# Designing a minibinder for a bacterial glutathione peroxidase

A tryptophan on a surface loop is the most distinctive residue of this site on a bacterial glutathione peroxidase. The site also includes a cysteine–glycine loop, a phenylalanine on a helix, an isoleucine–leucine pair and a run of small residues. The binder is a helical protein of 64 residues.

Target sequence: MLPDIPLKRLDGREENIMDYAGKLLVAVNVASKCGFTSQYQELQSLYEEFRGNDFEILAFPCNQFGGQEPGSSEQIGQFCKTNYGVSFPIFKKVDVNGSNAHPLFNYLKSATPGILGTEAIKWNFTKFLIGRDGIPVNRFASATTPKSMRTDIQKLL

Starting binder: VDISGYSPLEKRLYAELEEHVQVFAPRAETPEARRILERMRRAAYDLDVDEFYRLMSRLERALR

The two are predicted to dock like this:
């Protein structure tokens, strides 16, 4: 079951992760100036492929890795729309590690630790797959492409 | 590289880190970038995750 965790969209609209209850979710920390930023294209393709099956991608800009997301909410939104035609939800910039980490990422990190039990997120474009029951089932490192996640997504639809 | 002595989880971690090396290797065309990439390979072999990502951040700056 999804926890009661507030979310805020780039445009300031307030939501809660519980608003996505019953959907298969991918949560991903993102950045505009990263060697993996082209993964936005594959994320958009996955979203378009599966959106008719109660599937959602939730993107969270984060500047903690290499300072690669320094921009304002307006700059981030314009970048995603103009360069990748992103139509899945994008939220206000968050921290994912440290004492100010967003509660959603603390939940995801503890439920699906990395290999050898490391909880900290290591880089941009770390992806978490969350089942329809709200239980995180897997974490995918930055170099693991969204396209390669298709089989894991299909198994849980 | 010989990882036959690694546990199954260690082999998975090494493979995960090595995937990142493969993303950047075609772009590492200067001597500086190549040196950083080789240090990343060593960090992956040592399963030194924190050093690996520190080096990757440095490599990205060198490639800009």

All structures and binding outcomes here are computational estimates, and none has been measured.

In the starting model, the binder's first helix runs from target I115 and L116, past A141 and A143, to G35 and F36. Its third helix lies against target K122 and W123. Each mutant is compared with the parent sequence, meaning the best design up to that point.

## 1. Mutant V23Y

What happens when V23, on the binder's first helix, becomes tyrosine?

Prediction: Computed binding goes up. Valine touches only target F36, while tyrosine also reaches A143 and T145, so the larger side chain probably helps by bridging these parts of the site. Binder R27 gains a hydrogen bond to the target's G35 backbone, although binder H20 leaves target F36 and binder D50 loses its salt bridge to target K122. V23Y is carried forward.

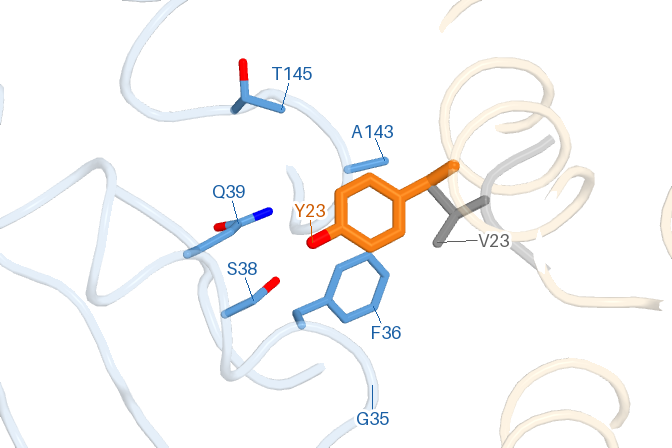
V23Y, with the old side chain in gray, the new one in orange, and target G35, F36, S38, Q39, A143 and T145 in blue. The close-ups each come from a single predicted structure, whose polar contacts are dashed; only those that persist from model to model count as bonds in the text.

## 2. Mutant L55A

What is the effect of alanine in place of L55, on the binder's third helix?

Prediction: The mutation is predicted to be harmless, with no real gain. Neither residue makes lasting contact with the target, so the interface has little to lose. The parent sequence keeps L55.

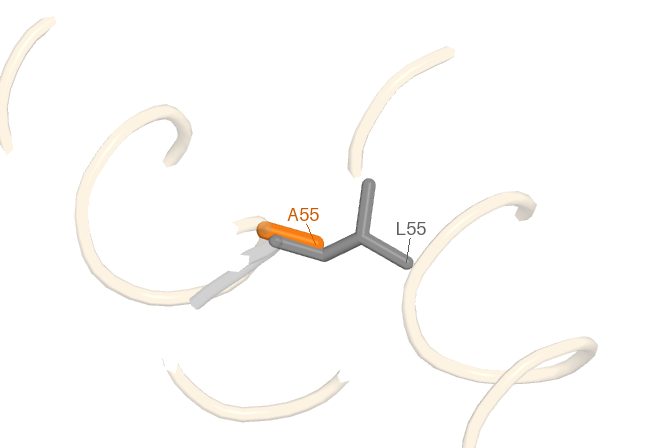
L55A, with no target residue close enough to draw.

## 3. Mutant Y53E

How does the binder respond when Y53, on its third helix, becomes glutamate?

Prediction: Predicted binding is greatly reduced. Tyrosine lies against target K122 and W123, and the mutant cannot be placed reliably on the target. Although glutamate could in principle pair with lysine, this spot seems to need the ring's broad surface against the tryptophan and the lysine's hydrocarbon stem. Y53 stays.

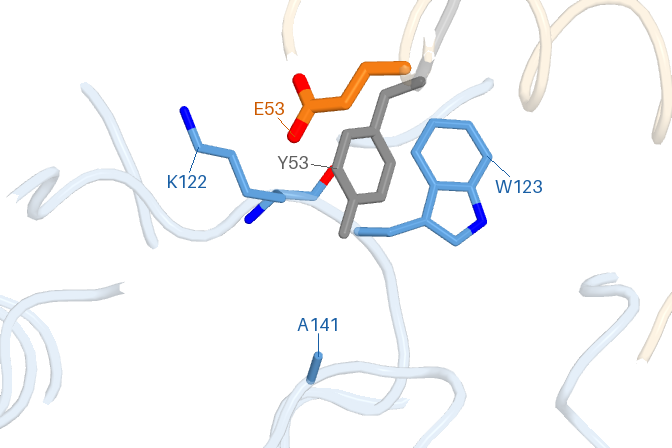
Y53E beside target K122, W123 and A141.

## 4. Mutant R27A

What follows from changing R27, late in the binder's first helix, to alanine?

Prediction: Predicted binding is essentially unchanged. Arginine's hydrogen bond to the target's G35 backbone disappears, and alanine offers no replacement. A bond from a long, flexible side chain may barely repay the cost of holding it still. The mutation is not kept.

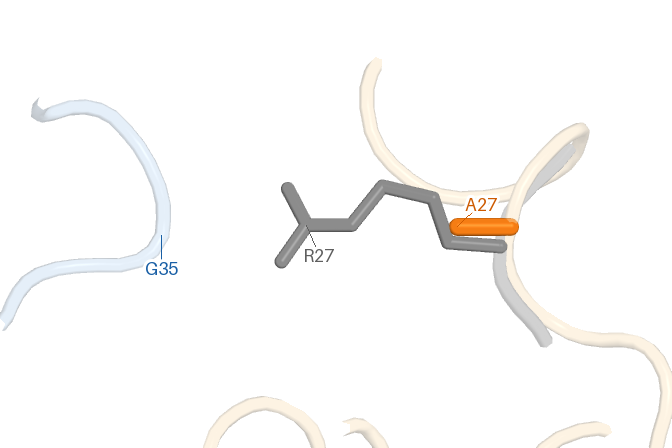
R27A near target G35.

## 5. Mutant E60Q

How does glutamine compare with glutamate at position 60, on the binder's third helix?

Prediction: The exchange is computed to be favorable. Glutamate hydrogen-bonds to target Q68, W123 and the G35 backbone, and rests against W123. Glutamine retains the G35 bond and the W123 packing but drops the other bonds, so the contacts alone do not explain the gain. One possibility is that a neutral amide is easier to withdraw from water than a charged carboxylate. E60Q joins the parent sequence.

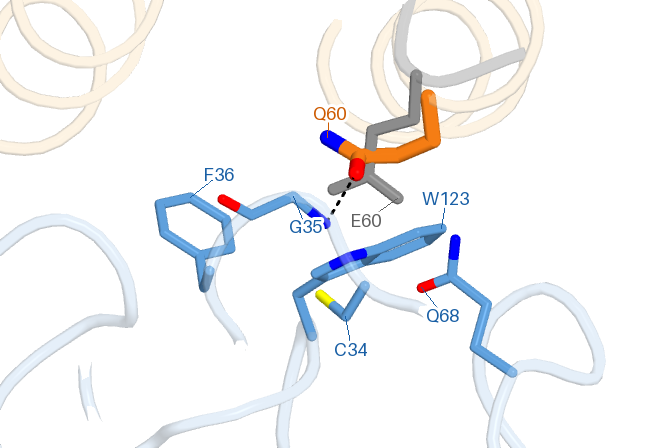
E60Q among target C34, G35, F36, Q68 and W123.

## 6. Mutant R64W

What does tryptophan do in place of R64, at the binder's C-terminus?

Prediction: Computed binding stays about level. Arginine only brushes target K33 and Q68, whereas tryptophan settles against C34 and G35. The new packing brings no clear benefit, perhaps because a chain end is mobile. R64 remains.

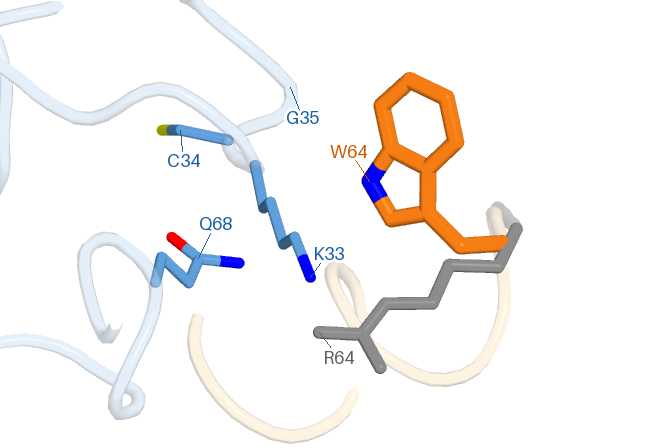
R64W beside target K33, C34, G35 and Q68.

## 7. Mutant Y23F

What happens when binder Y23 becomes phenylalanine, the same ring without a hydroxyl?

Prediction: Computed binding goes down sharply. Tyrosine spans target F36 and A143, while phenylalanine sits against G35 and F36. Binder E19 loses its packing against target A143, and binder F24 and R27 lose their contacts with target G35, though binder H20 regains target F36. The hydroxyl shows no steady hydrogen bond to the target in the parent, but it may help orient the ring and, through it, the helix. Y23 is retained.

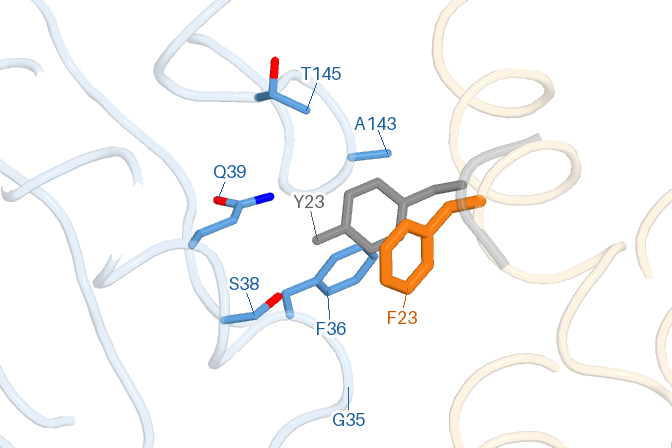
Y23F with target G35, F36, S38, Q39, A143 and T145.

## 8. Mutant E19D/F24P

What results when the binder's first helix takes aspartate at position 19 and proline at 24?

Prediction: The pair is strongly disfavored by the calculation. In the parent, E19 touches target A143 and T144 and hydrogen-bonds to T144, while F24 covers target G35 and F36. The mutant has no dependable bound model. Proline tends to disrupt helices and aspartate has less reach than glutamate, but their effects cannot be separated here. Neither is kept.

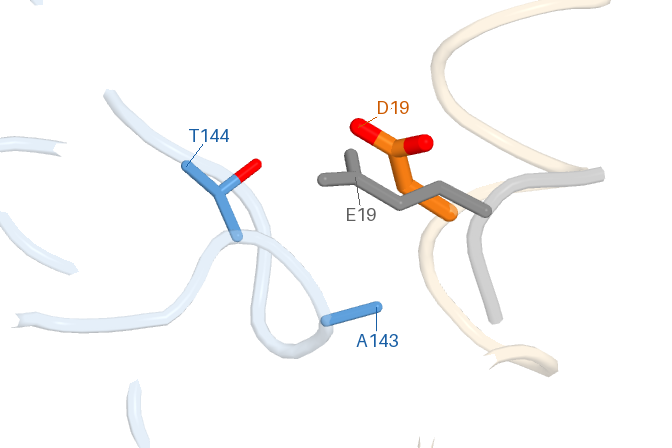
E19D, laid onto the parent's pose, near target A143 and T144.

## 9. Mutant E16D/Y23L

How does the binder fare with aspartate at position 16 and leucine at 23, both on its first helix?

Prediction: These mutations are predicted to be very harmful together. In the parent, E16 lies against target I115 and A141, and Y23 against target F36 and A143. No convincing arrangement emerges for the mutant. Both replacements are shorter and may fail to span their patches, so either could be responsible. The parent sequence stands.

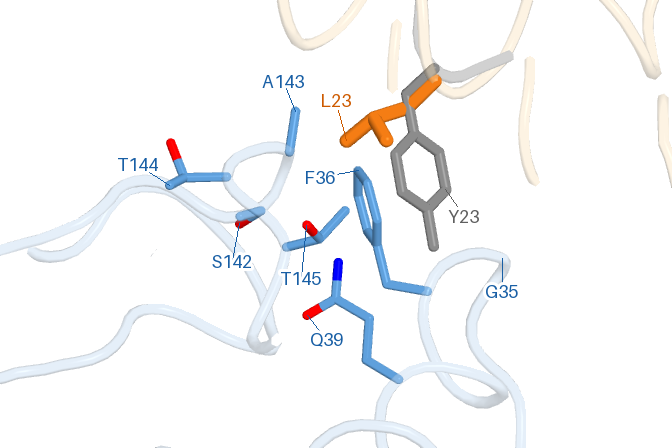
Y23L, laid onto the parent's pose, with target residues including F36, A143 and T145.

## 10. Mutant Q60G

What is the effect of glycine in place of binder Q60?

Prediction: Predicted binding is reduced. Without a side chain, the position loses both the hydrogen bond to the target's G35 backbone and the packing against W123, which probably accounts for the decline. Binder H20 picks up target F36, evidently without making up the difference. Q60 stays.

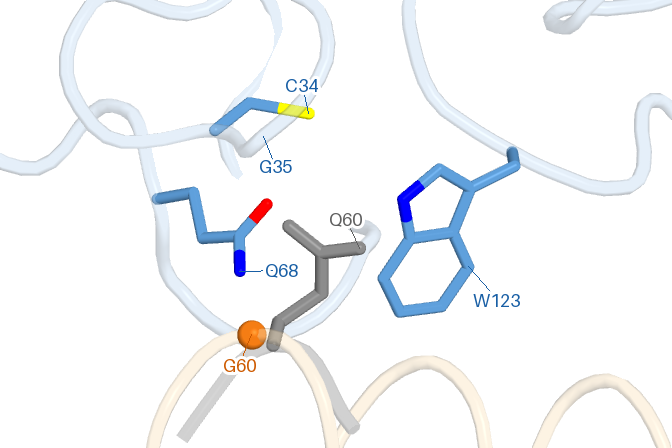
Q60G near target C34, G35, Q68 and W123.

## 11. Mutant E19N

What changes when E19, on the binder's first helix, becomes asparagine?

Prediction: The calculation finds little difference in binding. Asparagine still touches target A143 and trades glutamate's hydrogen bond to T144 for one to the A143 backbone. Binder Y23 also gains a hydrogen bond to target Q39. The old and new contacts appear roughly equivalent, and E19 remains.

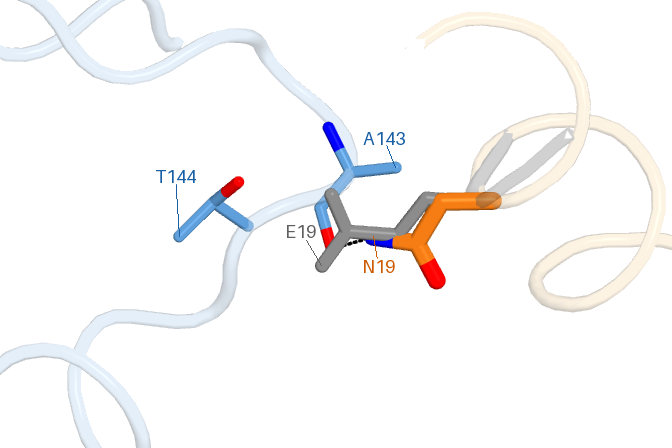
E19N beside target A143 and T144.

## 12. Mutant Q60N

How does asparagine, an amide one carbon shorter, compare with binder Q60?

Prediction: It is computed to be highly unfavorable. The hydrogen bond to the target's G35 backbone survives, but the packing against W123 is lost. Far away, binder L9 and R12 move against target I115. The binder may shift to let the shorter amide reach G35, which could explain why asparagine fares even worse than glycine. Q60 is retained.

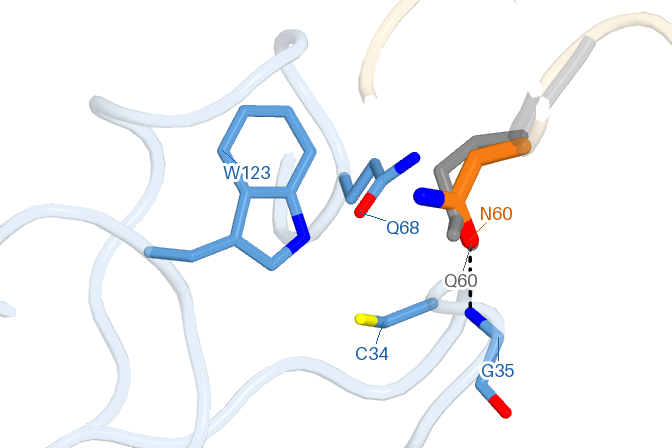
Q60N with target C34, G35, Q68 and W123.

## 13. Mutant H20F/Q60T

What follows when binder H20, on the first helix, becomes phenylalanine and Q60 becomes threonine?

Prediction: Computed binding falls steeply, and the mutant's position on the target becomes uncertain. In the parent, H20 touches target A143 and hydrogen-bonds to its backbone, while Q60 engages target G35 and W123. Phenylalanine cannot form histidine's bond, and threonine lacks glutamine's reach. Since other short residues at 60 are already disfavored, the share due to H20F is unknown. Both mutations are dropped.

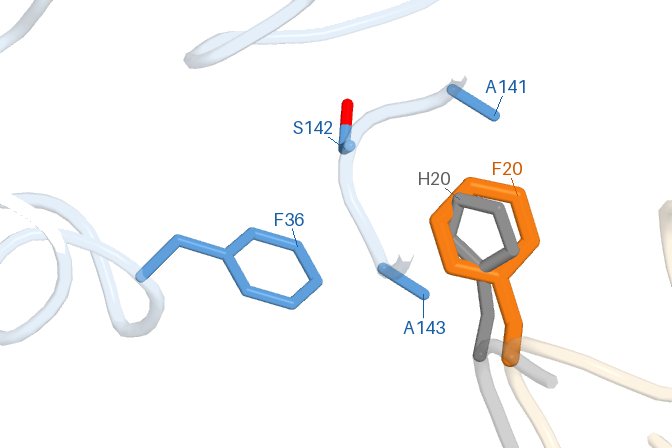
H20F near target F36, A141, S142 and A143.

## 14. Mutant L13M/E16S

What do methionine at position 13 and serine at 16, a turn apart on the binder's first helix, do together?

Prediction: The combination is predicted to be harmful. L13 originally rests on target I115 and L116, and E16 on target I115 and A141, but their replacements only graze this patch. Target L116 loses binder L9 and gains binder L17 and Y53, while binder Q60 adds a hydrogen bond to target Q68. Looser packing at the mutated positions seems to outweigh these additions, though neither mutation is tested alone. The parent sequence is unchanged.

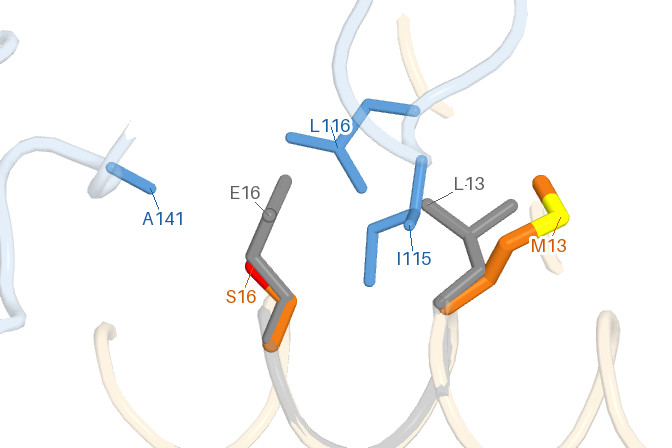
L13M/E16S beside target I115, L116 and A141.

## 15. Mutant R12Y

What happens when tyrosine replaces R12, early in the binder's first helix?

Prediction: Computed binding goes down. Tyrosine makes fuller contact with target I115 than arginine does, but binder L13 comes away from target L116. The ring may gain its contact at the expense of a more useful one next door. R12 stays.

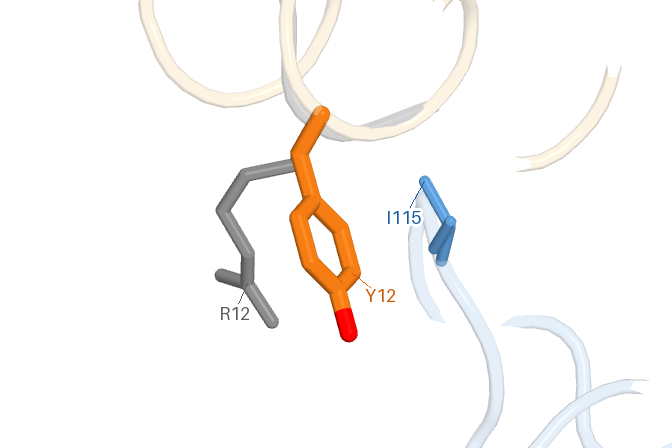
R12Y next to target I115.

## 16. Mutant V49E/S57G

How does the binder respond to glutamate at position 49 and glycine at 57, both on its third helix?

Prediction: Predicted binding is improved. V49 sits against target K122 and S57 against target W123, whereas E49 only skims target T118 and K122, and G57 hardly meets W123. Binder R12 takes over from L13 against target I115. These lighter contacts do not explain the gain. Glutamate may attract K122 at a distance, or glycine may give W123 room, but neither can be credited separately. Both enter the parent sequence.

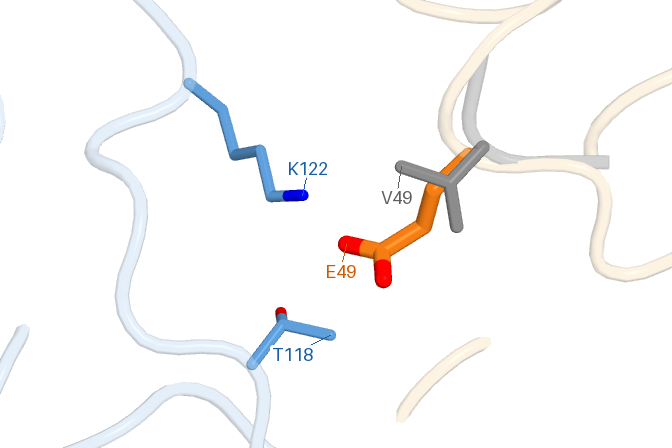
V49E near target T118 and K122.

## 17. Mutant E29K

What is the effect of reversing a charge in a binder loop, from E29 to lysine?

Prediction: The reversal is computed to be neutral. Neither side chain stays in contact with the target, so the charge is probably too remote to matter. E29 remains.

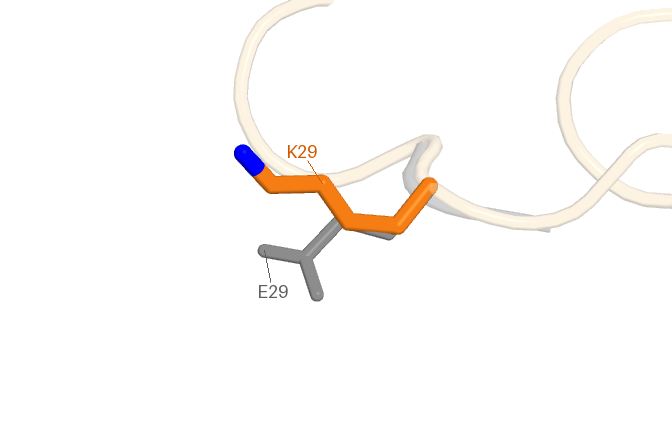
E29K, with no target residue near enough to show.

## 18. Mutant P31A/R39Q

What results from alanine at position 31 and glutamine at 39, both on the binder's second helix?

Prediction: Predicted binding is about the same. Neither position engages the target before or after, consistent with this helix lying away from the interface. The mutations are not carried forward.

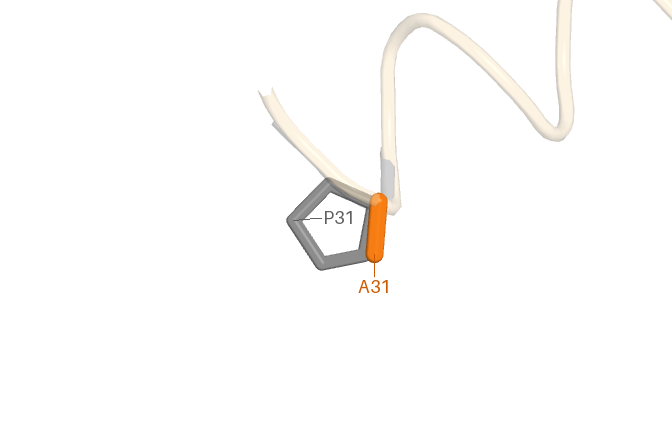
P31A, with no target residue within drawing range.

## The final design and what the target wants

The best design carries V23Y/V49E/S57G/E60Q. Its predicted binding is greatly improved over the start, and its interface is modelled with confidence.

Final binder: VDISGYSPLEKRLYAELEEHVQYFAPRAETPEARRILERMRRAAYDLDEDEFYRLMGRLQRALR

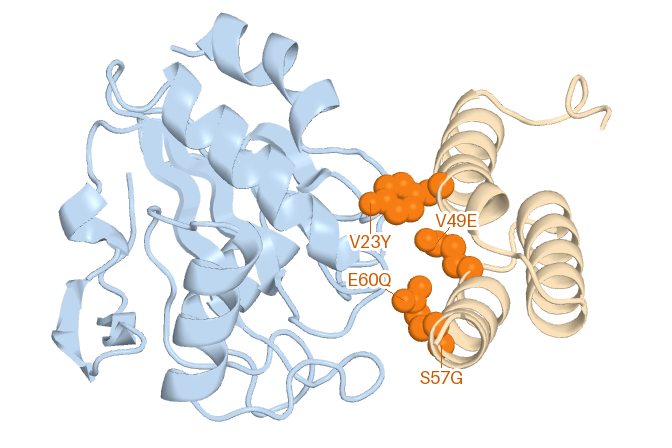
The final complex, with the target in pale blue, the binder in pale orange and the side chains that differ from the start as orange spheres.

Around target W123, the predictions favor uncharged side chains large enough to lie against the ring. Binder Y53 covers target K122 and W123, and binder M56, which is never varied, links target W123 to F36. At binder position 60, glutamine is the best residue tried, reaching both the target's G35 backbone and W123 without a charge. Nearby, binder E49 and G57 are favored as a pair.

On the binder's first helix, the predictions favor tyrosine at 23, spanning target F36, A143 and T145, over valine or phenylalanine. Binder F24 adds an aromatic contact with target G35 and F36, and binder H20 bonds to the target's A143 backbone. Binder L13 and E16 supply packing at target L116, I115 and A141. The evidence for these four positions comes only from double mutants. Binder position 19 accepts either glutamate or asparagine as a hydrogen-bonding partner for the target's A143–T144 loop.

The calculations argue against glutamate at binder position 53, shorter side chains at 60, removal of the hydroxyl at 23 and tyrosine at 12. The changes tried away from the interface make little predicted difference, and a new contact is best judged together with whatever it displaces.